Tuning a helical minibinder against a cold-shock domain protein

The surface this binder covers is made mostly of loops, with some strand residues among them, and it mixes aromatic rings, prolines and aliphatic side chains with lysine and arginine. It belongs to a CSD (cold-shock domain) containing protein from Candidatus Kaiserbacteria. Every structure and every change in binding described here is predicted, not measured.

The target sequence is: MALERGVVKFFNDEKGYGFLITGEDEELFFHRRNGREVTQAADGALSLSYEPLPKGTCPKTYRTVLFERGRDAKGPVAERWGFDPNPKPCIKINWKGQGGHKYWPKVARPGST

The starting design, an 83-residue minibinder, is: QSEEERIEGRLQAMLYPFKQVIKREGSLSPEGKELLERLIVAGGMDDKARQRAAFAEIEAGFRRAYPSVNYEEEEERYFRLVQ

Predicted complex (target, then binder):
Amino acid sequence: MALERGVVKFFNDEKGYGFLITGEDEELFFHRRNGREVTQAADGALSLSYEPLPKGTCPKTYRTVLFERGRDAKGPVAERWGFDPNPKPCIKINWKGQGGHKYWPKVARPGST
Amino acid sequence: QSEEERIEGRLQAMLYPFKQVIKREGSLSPEGKELLERLIVAGGMDDKARQRAAFAEIEAGFRRAYPSVNYEEEEERYFRLVQ
């Protein structure tokens, strides 16, 4: 399976799931239970291993992940994912609505909860 | 205040000048867009030393790309905005 890059938009530690952003305007569901350790071959190639990430893993917002794309009844999902040991830009920021994620990342406002 | 909250605050303070350039000039230069994309990557780094180095490099890059912008004033404006 080809690996893709995404950025953690949101993760609910209590529920164990969240959403990734990739490209200009796509979000994918991902779940803690499908997190895997990443291995790097001698030639630099990255792959998801069969080793699960620790049960308490809490992916932080903005972190880059590698994932295998899938789909279920509710939409696109990251079937397996892992932390990118060599993170690279993988989303486009467009605060003016010319493609990309026009509402993310938000700059915090006074009084936001 | 947790370290995660402090890093989030610094990331937000660094994002603010980019947003002000877009508001004022309508868009970012290609150099400005690259720096902004790198800033998101830096905000997600797990290694704190690597992250701090990346933030410093991006700030220096912003000052070179937008020499007419007073970065310190924009940073101060942001902190007044969020208290």

At the start, the binder's first helix runs from a salt bridge between its E4 and target K60, past target Y62, P105 and V107, to target W95. Its second helix covers target P87 to P89, I93 and W104. Binder D46, in a loop, pairs with target R63, and the fourth helix reaches target V107 and P110. Each step makes mutations in the best design so far and is compared with it.

Step 1 combines L15I, G26W and G43L, and the result ranks worse. In helix 1, L15 lies against target W95 and P105, whereas I15 meets W104 as the binder shifts. The new L43 reaches target Y62 and P105, but binder L11 loses Y62, and W26, in a loop, only grazes target W95. The new contacts apparently do not repay the lost ones, though no single mutation can be blamed.

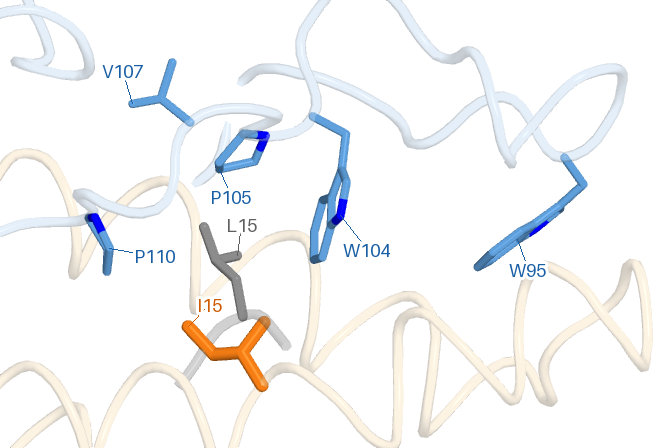
L15I near target W95, W104 and P105, with the old side chain gray, the new one orange and target residues blue. Each close-up shows one of several predicted models, with close polar atoms joined by dashes; the text goes by what most predictions agree on, which may be fewer bonds.

Step 2 makes Q12M and I40V, and this design is predicted to bind far worse. Q12, in helix 1, hydrogen bonds to the backbone of target K106 and A108; methionine rests on K106 and V107 but cannot replace those bonds. In helix 2, I40 spans target I93, W104 and P105, while the shorter valine keeps only I93. The binder moves, and either loss could be responsible.

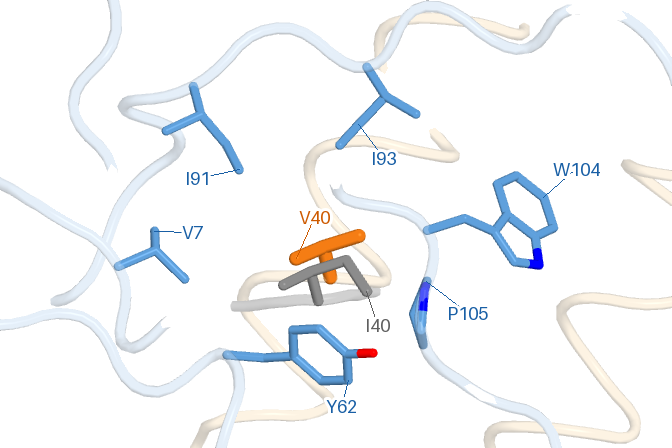
I40V beside target I93, W104 and P105.

With V41L and V82I, step 3 scores far below the starting design. V41, in helix 2, sits on target P87, K88 and P89, while V82, in helix 4, only skims target A108 and P110. The mutant cannot be placed reliably on the target. Leucine may be too long for that proline-rich loop, but the mutations are not tested apart.

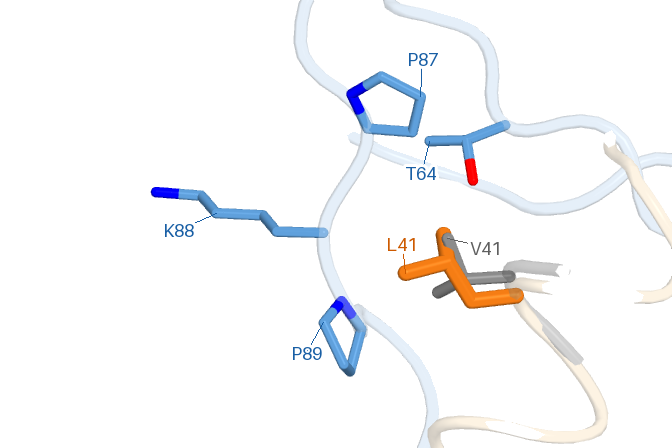
V41L next to target P87, K88 and P89.

Step 4 is G43A, which is expected to give a stronger binder. Glycine at this helix 2 position hardly reaches target Y62, whereas alanine sets a methyl group against it. Binder Q12 also gains packing on target A108, while binder Y16 loses target V107. The methyl probably fills a small gap, and alanine also favors a helix more than glycine does. G43A is carried forward.

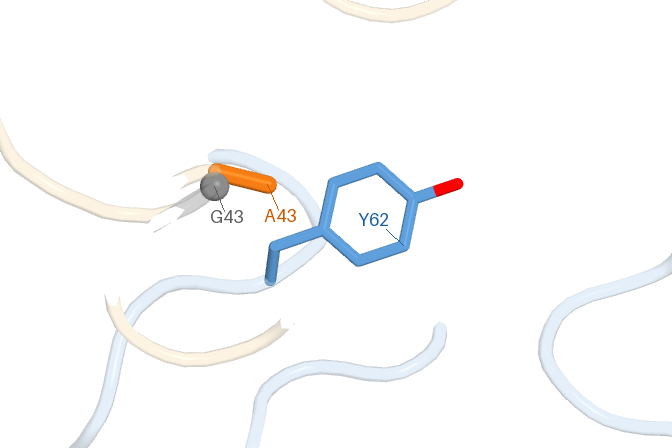
G43A beside target Y62.

Step 5, K48P, ranks about level with the best design so far. Neither lysine nor proline at this helix 3 position keeps any contact with the target, which probably explains the indifference. The mutation is not kept.

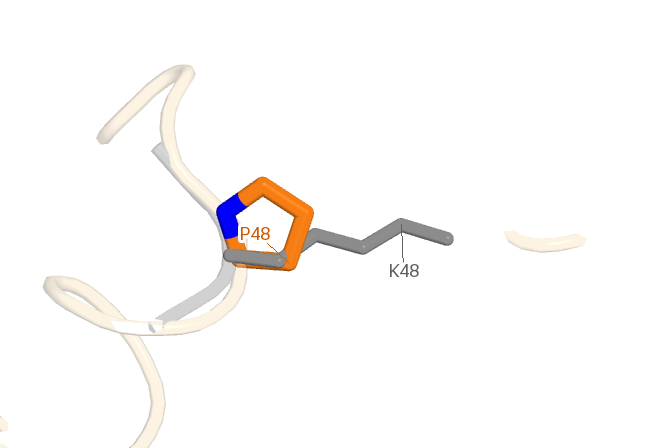
K48P, with no target residue close enough to draw.

In step 6 the mutation is E37F, and a much weaker binder is expected. E37, in helix 2, lies at the fringe of target P89, I91, K92 and I93, and with phenylalanine no convincing complex emerges. Those partly hydrophobic neighbors might seem to invite a ring, but the site may need a slimmer, polar side chain.

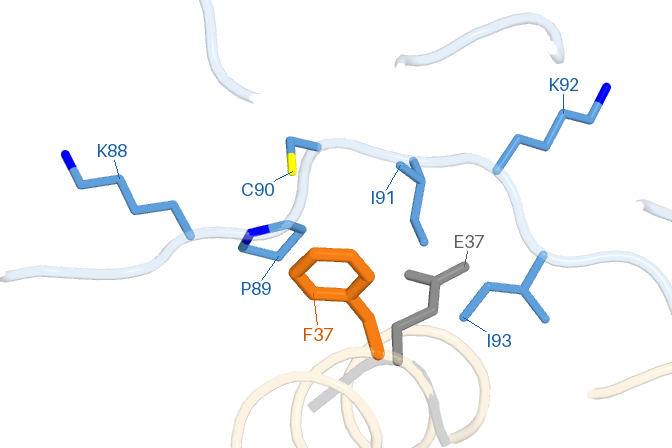
E37F near target P89, I91, K92 and I93.

Step 7 brings in K23R, R63K and E75R, and the design scores above the best so far. These binder positions lie in helices 1, 3 and 4, and none holds a lasting contact with the target before or after, so contacts do not explain the gain. All three are carried forward alongside G43A.

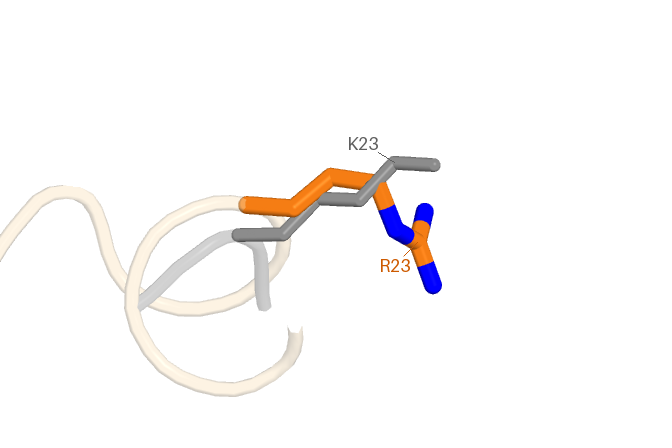
K23R, with no target residue within drawing range.

Step 8 introduces G44R and is predicted to bind much worse. G44, in helix 2, just brushes target Y62 and R63, and the arginine version has no dependable placement. A long cationic side chain could crowd this spot, and might also repel target R63.

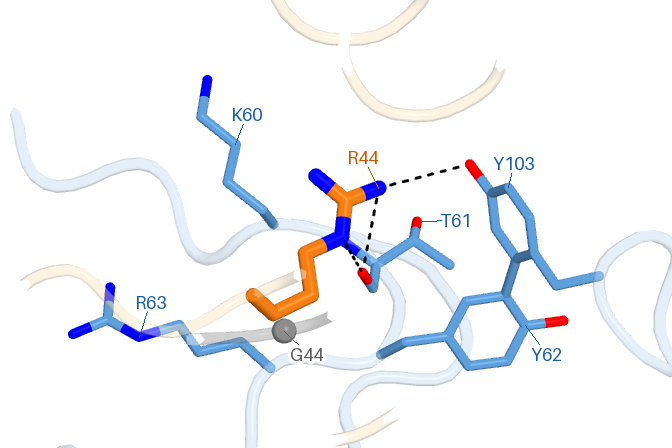
G44R near target K60, Y62 and R63.

K19S, in step 9, leaves predicted binding about the same. K19, in helix 1, leans on target W95; serine keeps that contact and adds V107. Elsewhere binder I22 gains target G97, and binder E8 stops packing against target Y62. Lysine's length and charge seem dispensable here, but with no gain the design keeps K19.

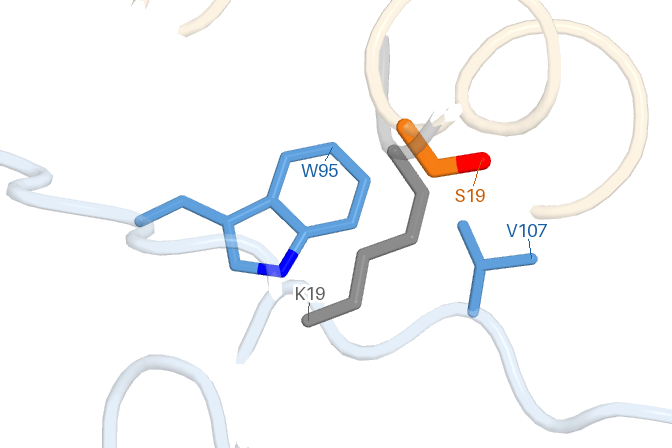
K19S beside target W95 and V107.

Step 10 pairs I22E with E37Q and scores on a par with the best design so far. In helix 1, glutamate touches target W95 and K96 just as isoleucine does. E37, which by now rests on target K92, gives way to a glutamine that meets target P89 and hydrogen bonds to the backbone of I91. Both positions appear to accept these polar residues, unless opposite effects cancel. Neither mutation is kept.

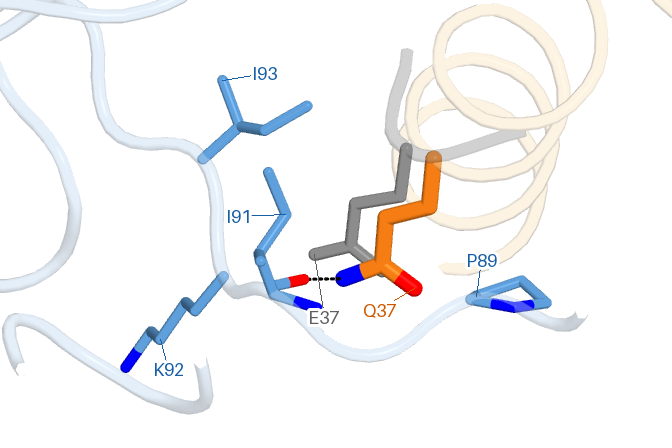
E37Q alongside target P89, I91 and K92.

Step 11 tries G44D, which ranks far worse. Glycine's glancing contact with target Y62 and R63 is replaced by a complex too uncertain to interpret. Aspartate might have paired with that arginine, yet both charges now fare badly at binder position 44, which suggests that the problem is lack of room.

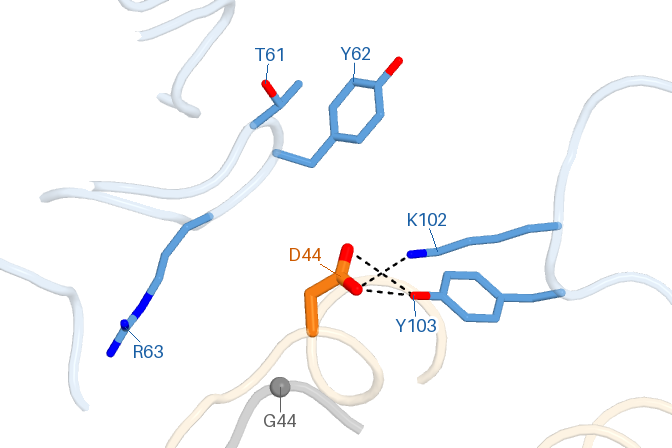
G44D near target Y62, R63 and Y103.

For step 12, E37R and A43K together are expected to make a far weaker binder. Beforehand, E37 lies on target K92 and A43 on target Y62; afterward, the binder finds no trustworthy position. Two added cations facing a surface rich in lysine and arginine may be repelled, or may simply be too large. Their effects cannot be separated.

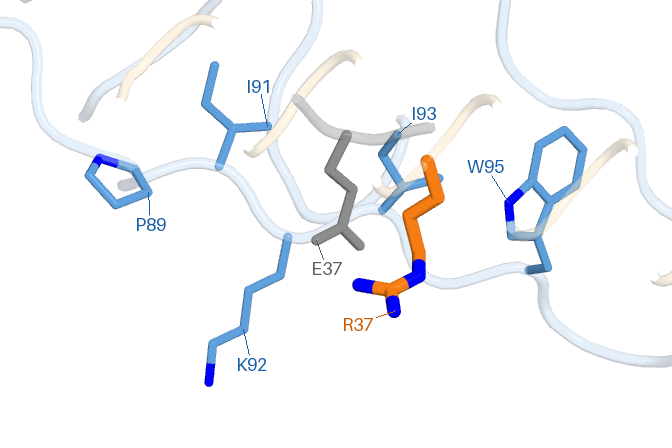
E37R near target I91, K92 and I93.

Step 13, K19F, scores far below the best design so far. Phenylalanine contacts target W95 as lysine does, and binder I40 even gains target V7, so the contacts do not account for the drop. Since serine is tolerated here, a rigid, bulky ring may be what the position cannot accommodate.

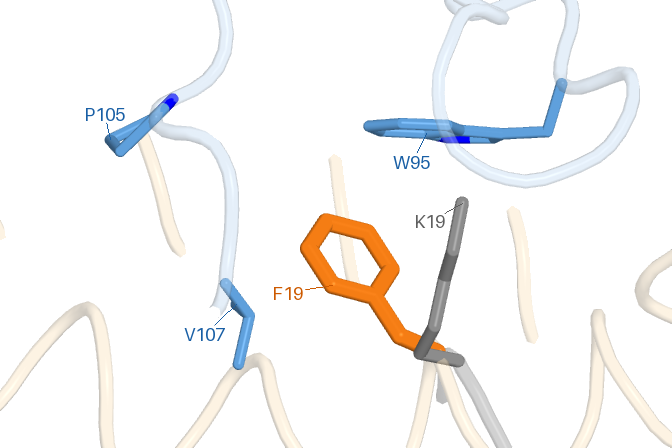
K19F beside target W95, P105 and V107.

Step 14 combines E8Y, L15F and L81I, and predicted binding is far worse. E8, in helix 1, hydrogen bonds to target Y62, whereas tyrosine lies along target V107 to P110. F15 keeps target P105 but trades W95 and V107 for W104, and I81, in helix 4, loses leucine's hold on target P110. The binder slides, and its Q12 no longer bonds to the backbone of target K106. The larger rings plausibly push helix 1 out of register, though none of the mutations is isolated.

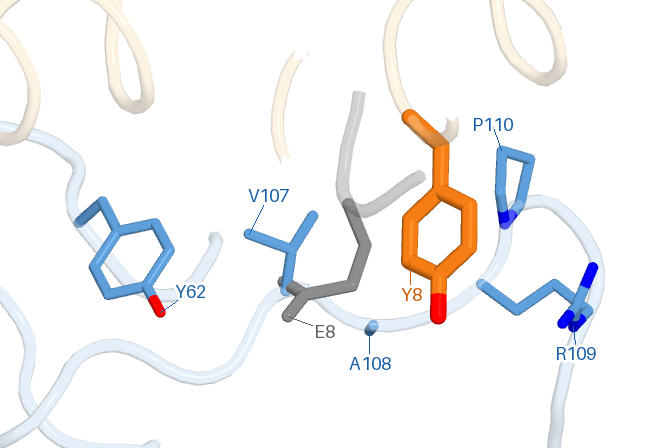
E8Y with target Y62 and V107 to P110.

The design in step 15, carrying E8L, Q12I and L36Y, ranks much worse. L8 and I12 touch target P105 and V107, but their hydrocarbon side chains cannot make the old hydrogen bonds to target Y62, K106 and A108. In helix 2, Y36 retains leucine's contacts with target I93 and W95 and adds a bond to the backbone of G99. The binder again moves, with its L15 and K19 leaving target W95. As in step 2, replacing Q12 accompanies a shift, hinting that its bonds help locate the helix.

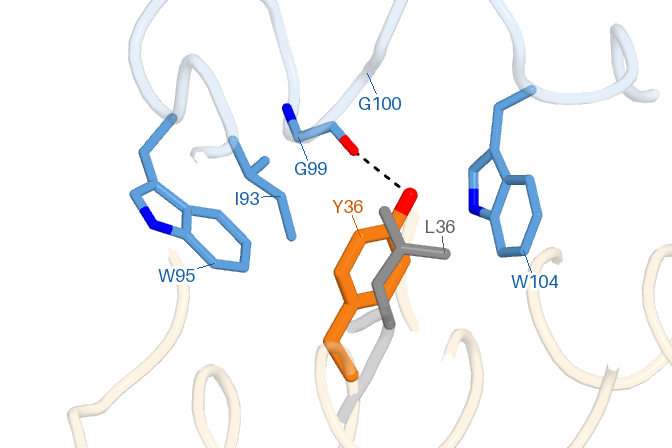
L36Y near target I93, W95 and G99.

Step 16 makes L11M and I22D, and the design is predicted to bind better. Both sit in helix 1. Methionine stays on target Y62, as leucine did, and aspartate keeps target W95 while giving up isoleucine's packing on K96. Binder I40 gains target V7, and binder L15 loses W95. Flexible methionine may fit the ring better, and aspartate may suit the positive surroundings, although no salt bridge appears for it. Neither can be credited alone, and both are kept.

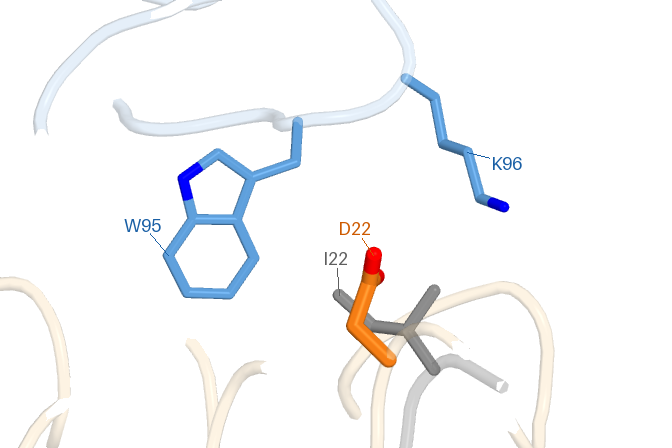
I22D beside target W95 and K96.

The best design overall carries L11M, I22D, K23R, G43A, R63K and E75R. It ranks far better than the start, and its interface is predicted with confidence.

Its sequence is: QSEEERIEGRMQAMLYPFKQVDRREGSLSPEGKELLERLIVAAGMDDKARQRAAFAEIEAGFKRAYPSVNYEEERERYFRLVQ

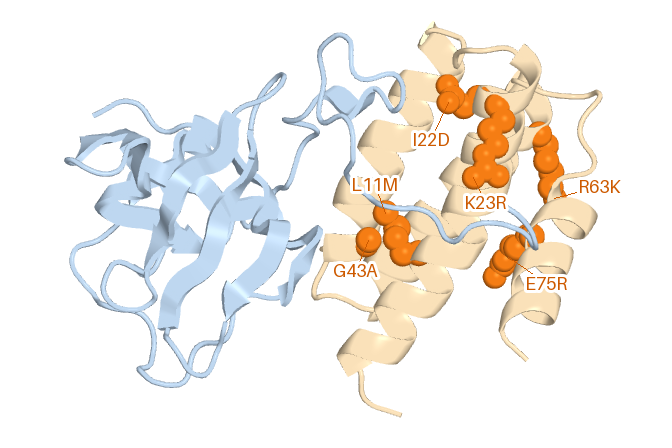
The final complex, with the target pale blue, the binder pale orange and side chains that differ from the start as orange spheres.

For this target, the predictions favor a closely fitted hydrophobic core. Binder I40 is central, touching target V7, Y62, I91, I93, W104 and P105. Around it, aliphatic residues of moderate size persist: L36 on target I93 and W95, V41 on target P87 to P89, L15 on target P105 and V107, and L81 on target P110. Target Y62 is well served by binder M11 and a small alanine at 43, while target W95 is flanked by binder F18, K19 and D22, with serine tolerated at 19.

The predictions also favor keeping the binder's polar anchors: Q12 for the backbone of target K106 and A108, E8 for target Y62, and the acids E4 and D46 for target K60 and R63. Binder position 37 suits glutamate or glutamine, and position 44 is best left as glycine. They disfavor phenylalanine at 19 or 37 and, on the less direct evidence of combined mutations, large residues at 43, added positive charge on the contact face of helix 2, and hydrophobic replacements for the hydrogen bonding residues of helix 1.